The binder covers a surface of 3-hydroxyisobutyrate dehydrogenase from Coriobacteriia that combines a hydrophobic helical patch, a serine-rich loop and several exposed glutamates.

Target sequence: MDKELFDYTAQKVDELLAASSSSEGTLKAAQTWKDAVAGGIDDEALDAQTKLLLDALDEHHTTIDEVIAFASGPARELFGEEAAGQLLVHQQERKAEGARYCDCAACTAAQELLARHGRPVL

Starting minibinder, 90 residues: NIKLRRFRRYLRKTIRRILRRKGLERLREEFNRLIDKVVEEGERSKELMEEAFKELFRYAEENLGNYSSKSDPEVARAFKYIRFFIFHYQ

A model of the two together, with the target as the first chain:
Amino acid sequence: MDKELFDYTAQKVDELLAASSSSEGTLKAAQTWKDAVAGGIDDEALDAQTKLLLDALDEHHTTIDEVIAFASGPARELFGEEAAGQLLVHQQERKAEGARYCDCAACTAAQELLARHGRPVL
Amino acid sequence: NIKLRRFRRYLRKTIRRILRRKGLERLREEFNRLIDKVVEEGERSKELMEEAFKELFRYAEENLGNYSSKSDPEVARAFKYIRFFIFHYQ
């Protein structure tokens, strides 16, 4: 992994760890990657750990269907019918345009990191 | 703040249901204290609410067990929805 890609990956890992919207699986994978790097690893081990991180981001990120379920359910109680309806319509429009993920900070960082490593994102 | 009052009510109801199901109702007072802190910090800023939430989540992880969508989907969903509220709160 070249230095520019490594620095980008480390930056996104830190964003994932800081984001309150990160899922448990995302946090565990990001922390595991960071700990492995901090402990010193060679290029082959770095590539292996990075693959595990990217696989976890694909598996554990928040899907747009989960955000739609929130918007159509508990968001109505939490934010009121008007605000929850606006969130629902917005996310339904994003889904219709092909979005696969929620657009929160954690999901944005995960999507950017996957894209930088050439993984499918949408 | 009506959103934070609704959030407090939602959290207390949700956590109480989980604790009753798990036979851990003795933890209700401490969970309520942590929930109140999340709401109180949220009156000040979203960033402070996020920090207080990390404390609540850590306490839940330590006392409700390591949860996942496979092992306890109710707990996993509850905390995912709490994260959604915090993210969308303004």

At the start, binder helices 1 and 4 cover the patch around the target's Phe70, Pro74, Leu78 and Phe79, while helices 3 and 4 reach its serine loop, Ser20 to Ser23. All structures and binding outcomes here are computed, and none has been checked by experiment. Each design makes swaps in the working design, the best binder so far, and is compared with it.

## Design 1: Y81A

Binder Tyr81, on helix 4, rests against the target's Phe70 and Pro74, so what does Y81A do?

Predicted affinity decreases, and tyrosine stays. The variant cannot be placed reliably on the target, but alanine probably leaves bare some hydrophobic surface that the ring covered.

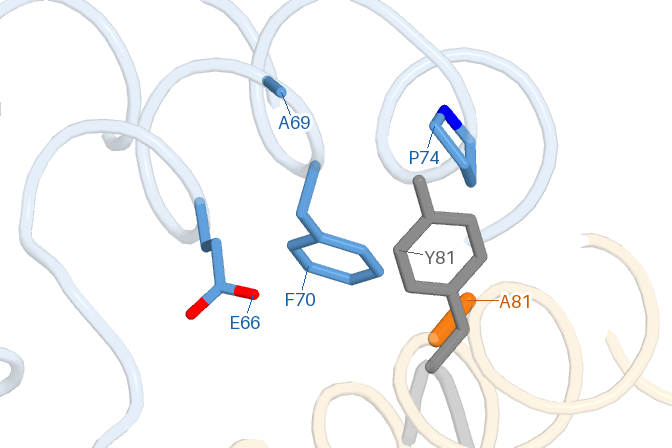
Y81A beside target Glu66, Ala69, Phe70 and Pro74, with the old side chain gray, the new one orange and target residues blue. In every panel, a dashed line is a polar contact in that particular model; the discussion ignores those that don't recur across predictions.

## Design 2: Y67K, K80Y, F85I

The binder's loop residue Tyr67 grazes target Glu24. On helix 4, Lys80 forms a salt bridge with target Glu66, and Phe85 meets target Leu78 and Phe79. How do Y67K, K80Y and F85I fare together?

This design is predicted to bind far more weakly and is dropped. No dependable pose emerges. Losing a charge pair and an aromatic ring could both matter, but no single swap can be blamed.

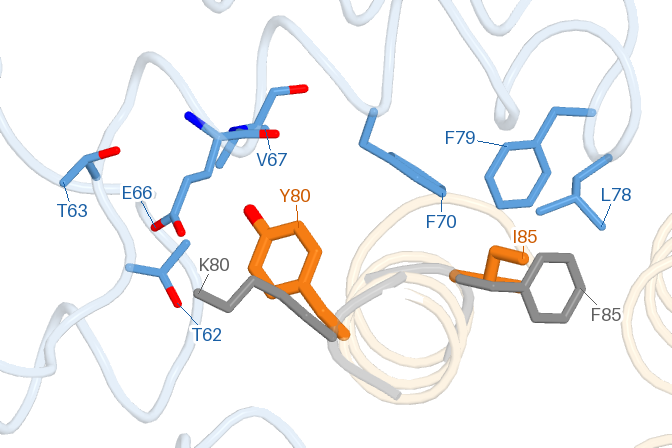
K80Y and F85I laid onto the earlier design's pose, near target Glu66, Phe70, Leu78 and Phe79.

## Design 3: R83M

What follows from R83M, on helix 4, where binder Arg83 touches target Ser21 and hydrogen-bonds to the backbone of target Ser22?

The swap is predicted to improve binding and enters the working design. Methionine lies against target Ser23. A flexible, uncharged chain may fit beside this loop at a lower cost in shed water.

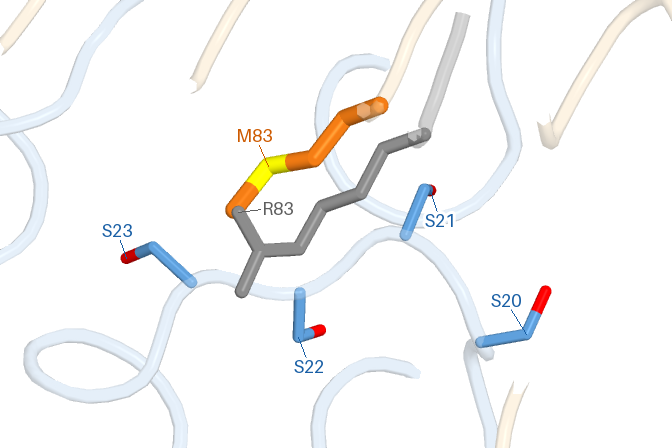
R83M beside the target loop from Ser20 to Ser23.

## Design 4: F57E

Binder Phe57, on helix 3, leans on target Glu24. What happens when F57E puts an acid there?

Predicted affinity increases, and the swap is kept. Glu57 contacts target Ser23 and Glu24, hydrogen-bonding to the latter's backbone despite their like charges. Binder Lys54 gains hydrogen bonds to the backbone of target Ser20 and Ser22, and binder Arg58 forms a salt bridge with Glu24. Removing the bulky ring may let helix 3 settle against the loop.

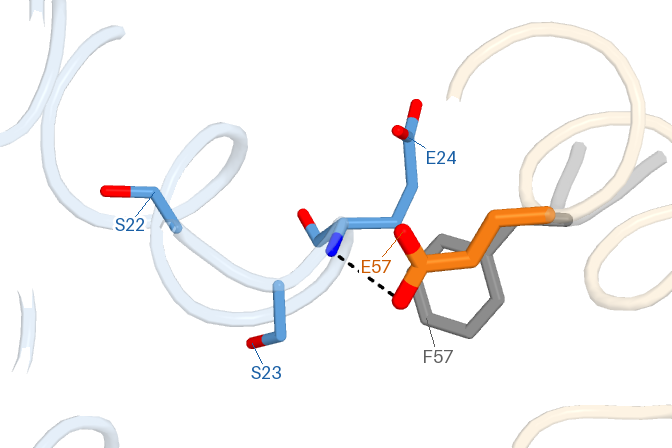
F57E with target Ser22, Ser23 and Glu24.

## Design 5: S68N

In a binder loop, Ser68 both touches and hydrogen-bonds to target Glu59. Does S68N make a difference?

It is predicted to be harmful, so serine stays. Asparagine keeps a hydrogen bond to Glu59 but loses the packing, perhaps because the larger amide cannot nestle as closely.

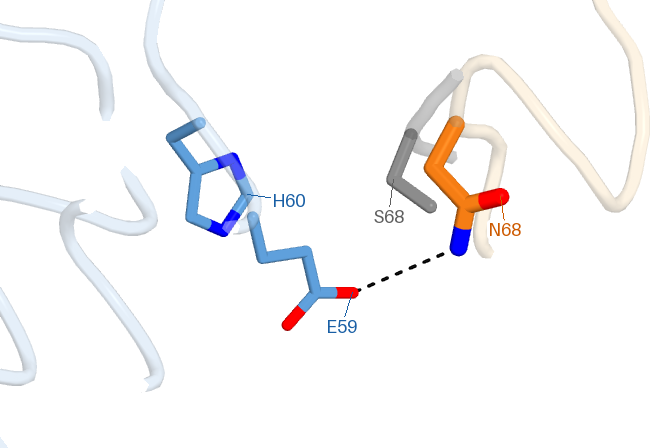
S68N next to target Glu59 and His60.

## Design 6: M83R

Binder Met83 now sits against target Ser21. What does M83R do in this setting?

The design is predicted to bind more weakly, and methionine is retained. Arginine touches target Ser21 and Ser23 and bonds to the backbone of Ser21 and Ser22, while binder Lys54 loses its hydrogen bonds to that loop. The two positive side chains may compete for it.

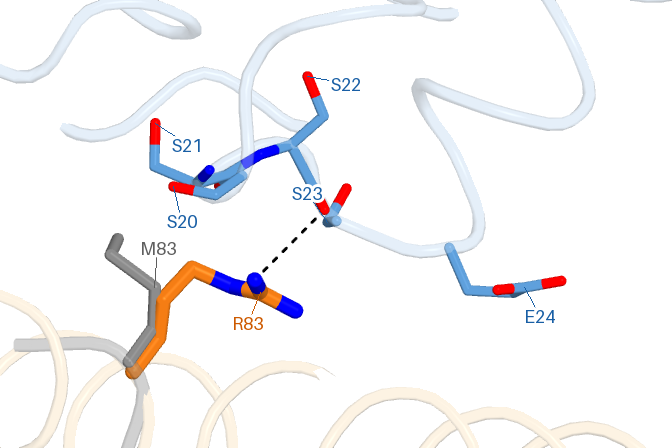
M83R along target residues Ser20 to Glu24.

## Design 7: K3L, K80Q, M83Y

Binder Lys3, on helix 1, contacts target Phe79, and binder Met83 contacts target Ser21. Binder Lys80 pairs with target Glu66 and bonds to the backbone of target His61. What comes of combining K3L, K80Q and M83Y?

Predicted affinity decreases sharply, and the swaps are discarded. The binder has no trustworthy placement. As in design 2, Lys80 is replaced, which suggests that its charge matters, though neither design isolates it.

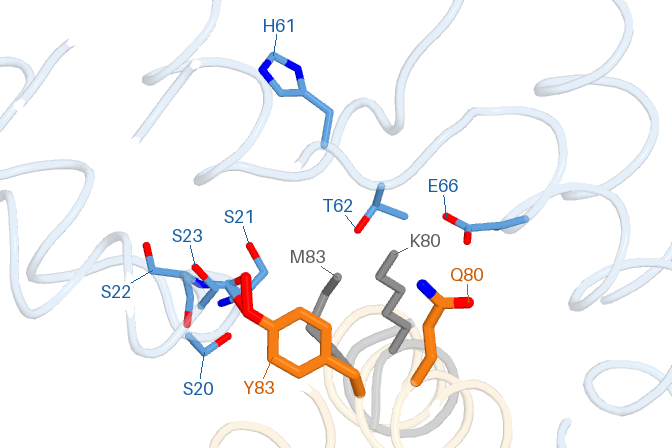
K80Q and M83Y with the target's serine loop, His61, Thr62 and Glu66.

## Design 8: F84L

On helix 4, binder Phe84 presses against target Thr62, Glu66, Val67 and Phe70. How does the smaller side chain of F84L fare?

This design is predicted to bind far more tightly and becomes the working design. Leucine keeps these contacts except Glu66, and binder Glu57 no longer holds its charge close to target Glu24. A compact hydrophobic group probably fits better here, letting the binder seat with less strain.

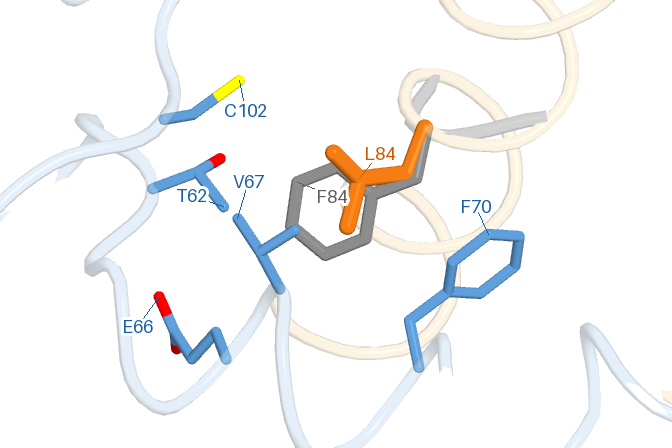
F84L among target Thr62, Glu66, Val67, Phe70 and Cys102.

## Design 9: E61W, M83R, F87Y

Binder Glu61, on helix 3, touches target Glu24 and forms a salt bridge with target Lys28. On helix 4, Met83 meets target Ser21, and Phe87 meets target Asp103 and Cys104. What do E61W, M83R and F87Y do together?

They are predicted to improve binding, and all are carried forward. Tryptophan spreads across target Glu24, Gly25, Lys28 and His60, arginine touches target Ser23, and tyrosine adds contact with target Cys102 and a hydrogen bond to Asp103. Elsewhere, binder Phe85 reaches target Phe70, binder Arg6 leaves target Leu78, and binder Glu50 loses its bond to target Ser20. The new aromatics may supply the gain, but neither is tested alone.

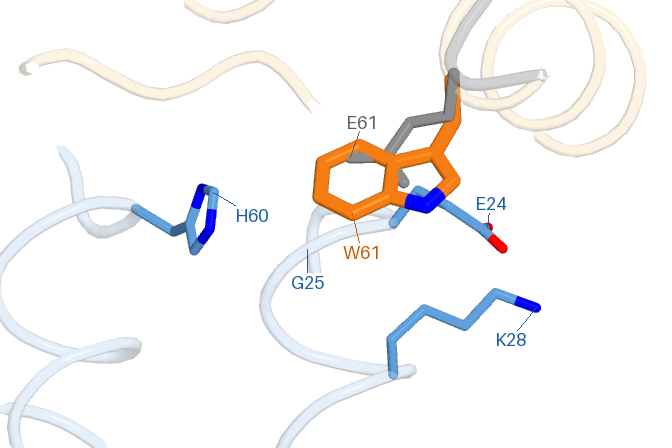
E61W with target Glu24, Gly25, Lys28 and His60.

## Design 10: R83H

With binder Arg83 now resting on target Ser23, what is the effect of R83H?

Predicted affinity is about the same, and arginine stays. Histidine only brushes target Ser21, Ser22 and Ser23, which suggests that this position contributes little in the present arrangement.

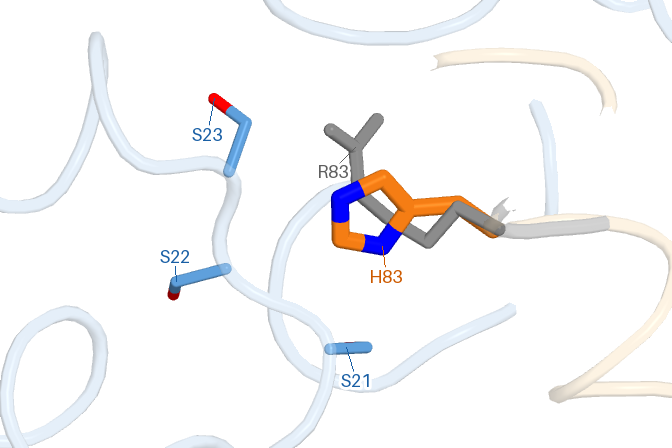
R83H near target Ser21, Ser22 and Ser23.

## Design 11: R58M

Binder Arg58, on helix 3, lies against target Glu24 and forms a salt bridge with it. What if R58M removes the charge?

The swap is predicted to be harmless, though it is not adopted. Methionine still touches Glu24. The bridge may be worth little, as is common where water competes for the charges.

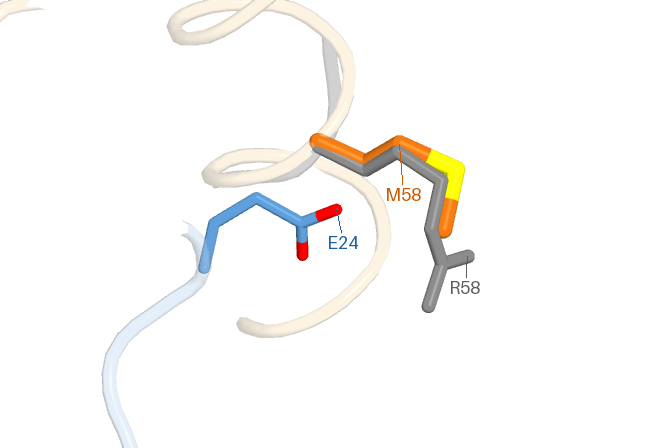
R58M beside target Glu24.

## Design 12: L64I, N66D, I86V

The binder's Leu64 on helix 3, Asn66 in a loop and Ile86 on helix 4 make no lasting contact with the target. Do L64I, N66D and I86V matter?

Predicted binding hardly changes, and the working design stands. The new side chains also stay clear of the target, which probably explains the result.

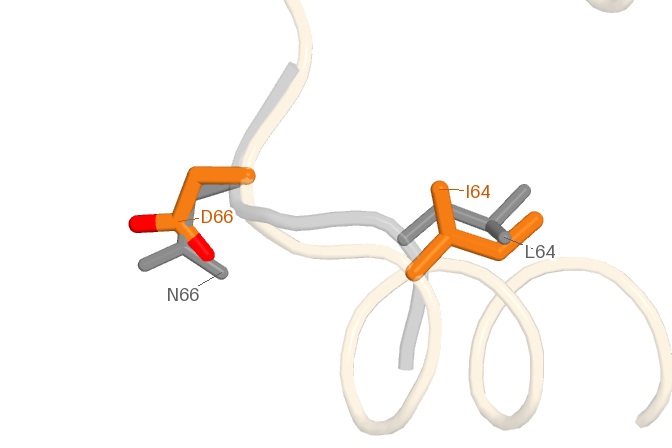
L64I and N66D, with no target residue near enough to draw.

## Design 13: E57M

Binder Glu57 touches target Ser23 and Glu24 and bonds to the latter's backbone. How does E57M compare?

It is predicted to bind about as tightly, so glutamate remains. Methionine keeps both contacts without the hydrogen bond. The gain in design 4 may therefore owe more to removing phenylalanine than to adding an acid.

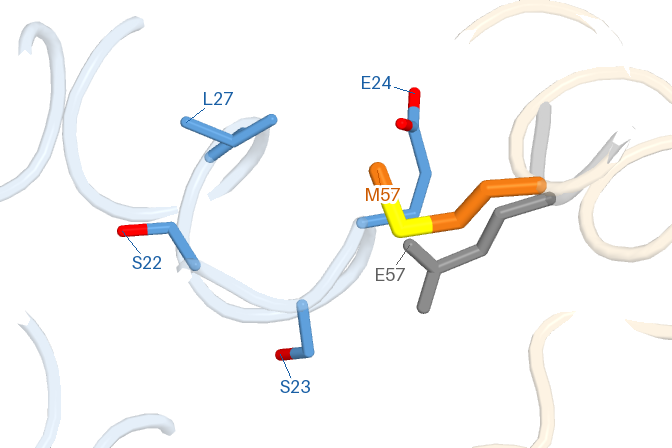
E57M with target Ser22, Ser23, Glu24 and Leu27.

## Design 14: Y67T

What does Y67T do in the binder loop, where Tyr67 now skims target His60?

Predicted affinity holds steady, and the swap is left out. Threonine makes no stable contact, while binder Ser68 shifts from target Glu59 to His60 and binder Ser69 loses its bond to Glu59. The loop seems to have comparable ways of lying on the target.

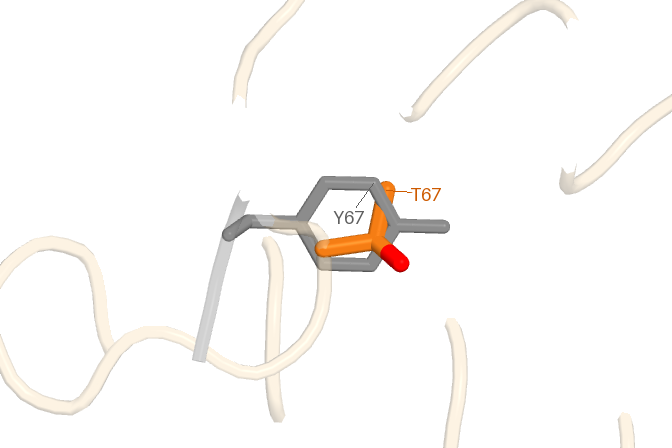
Y67T, with no target residue within drawing range.

## Design 15: R58L

Binder Arg58 still pairs with target Glu24. What happens with the branched side chain of R58L?

This swap is predicted to neither improve nor impair binding, and arginine stays. Like methionine, leucine touches Glu24 without a salt bridge, further suggesting that the charge is dispensable.

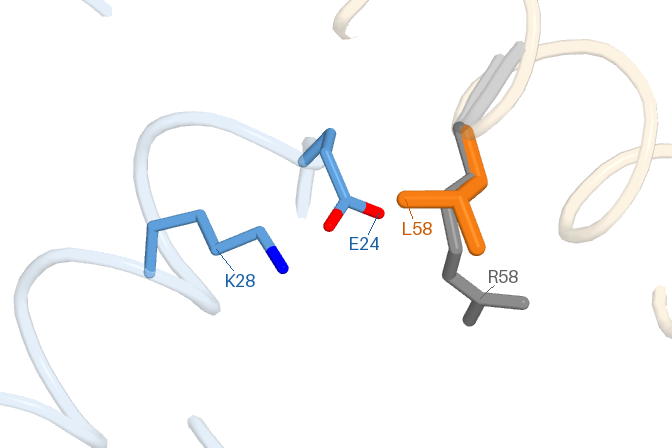
R58L near target Glu24 and Lys28.

## Design 16: R26Y, W61F, K70S

Binder Arg26, on helix 2, has no steady target contact. Binder Trp61 covers target Glu24, Gly25, Lys28 and His60, and the binder's loop residue Lys70 touches target Glu59. How do R26Y, W61F and K70S fare?

Together they are predicted to be harmless, and the working design is unchanged. Tyrosine stays off the target, phenylalanine keeps the ring contacts except His60, and binder Ser69 and Ser70 gain hydrogen bonds to Glu59. The swaps may each be neutral or may offset one another.

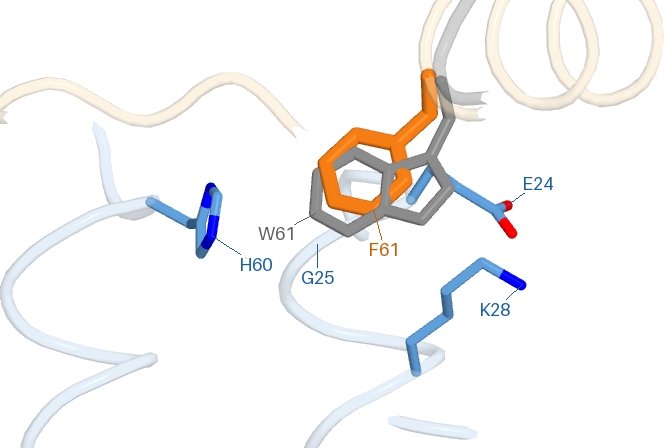
W61F beside target Glu24, Gly25, Lys28 and His60.

## What this target wants

Design 9 is the best overall and is predicted to bind far more tightly than the start. It carries F57E, E61W, F84L and F87Y, with position 83 back at arginine.

Final sequence: NIKLRRFRRYLRKTIRRILRRKGLERLREEFNRLIDKVVEEGERSKELMEEAFKELERYAWENLGNYSSKSDPEVARAFKYIRLFIYHYQ

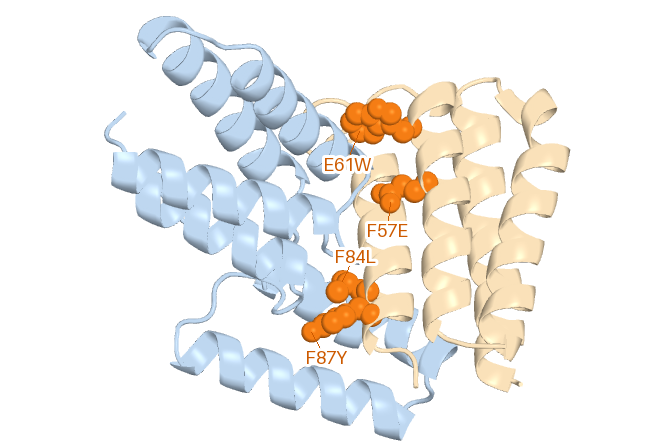
The final complex, with the target pale blue, the binder pale orange and side chains that differ from the start as orange spheres.

The predictions favor a hydrophobic face on binder helix 4, fitted around target Phe70. The clearest preferences are for tyrosine over alanine at 81 and leucine over phenylalanine at 84. Binder Lys80 opposite target Glu66, Phe85 on the hydrophobic patch, Tyr87 by target Asp103 and an aromatic at 61 also appear favored, though only on the evidence of combined swaps.

At the polar edge, the predictions favor glutamate or methionine over phenylalanine at binder position 57, and serine over asparagine at 68. Position 58 accepts arginine, methionine or leucine, while the preference at 83 seems to depend on its neighbors. They argue against stripping the ring from 81, crowding 57 or 84, and replacing Lys80 along with other interface residues.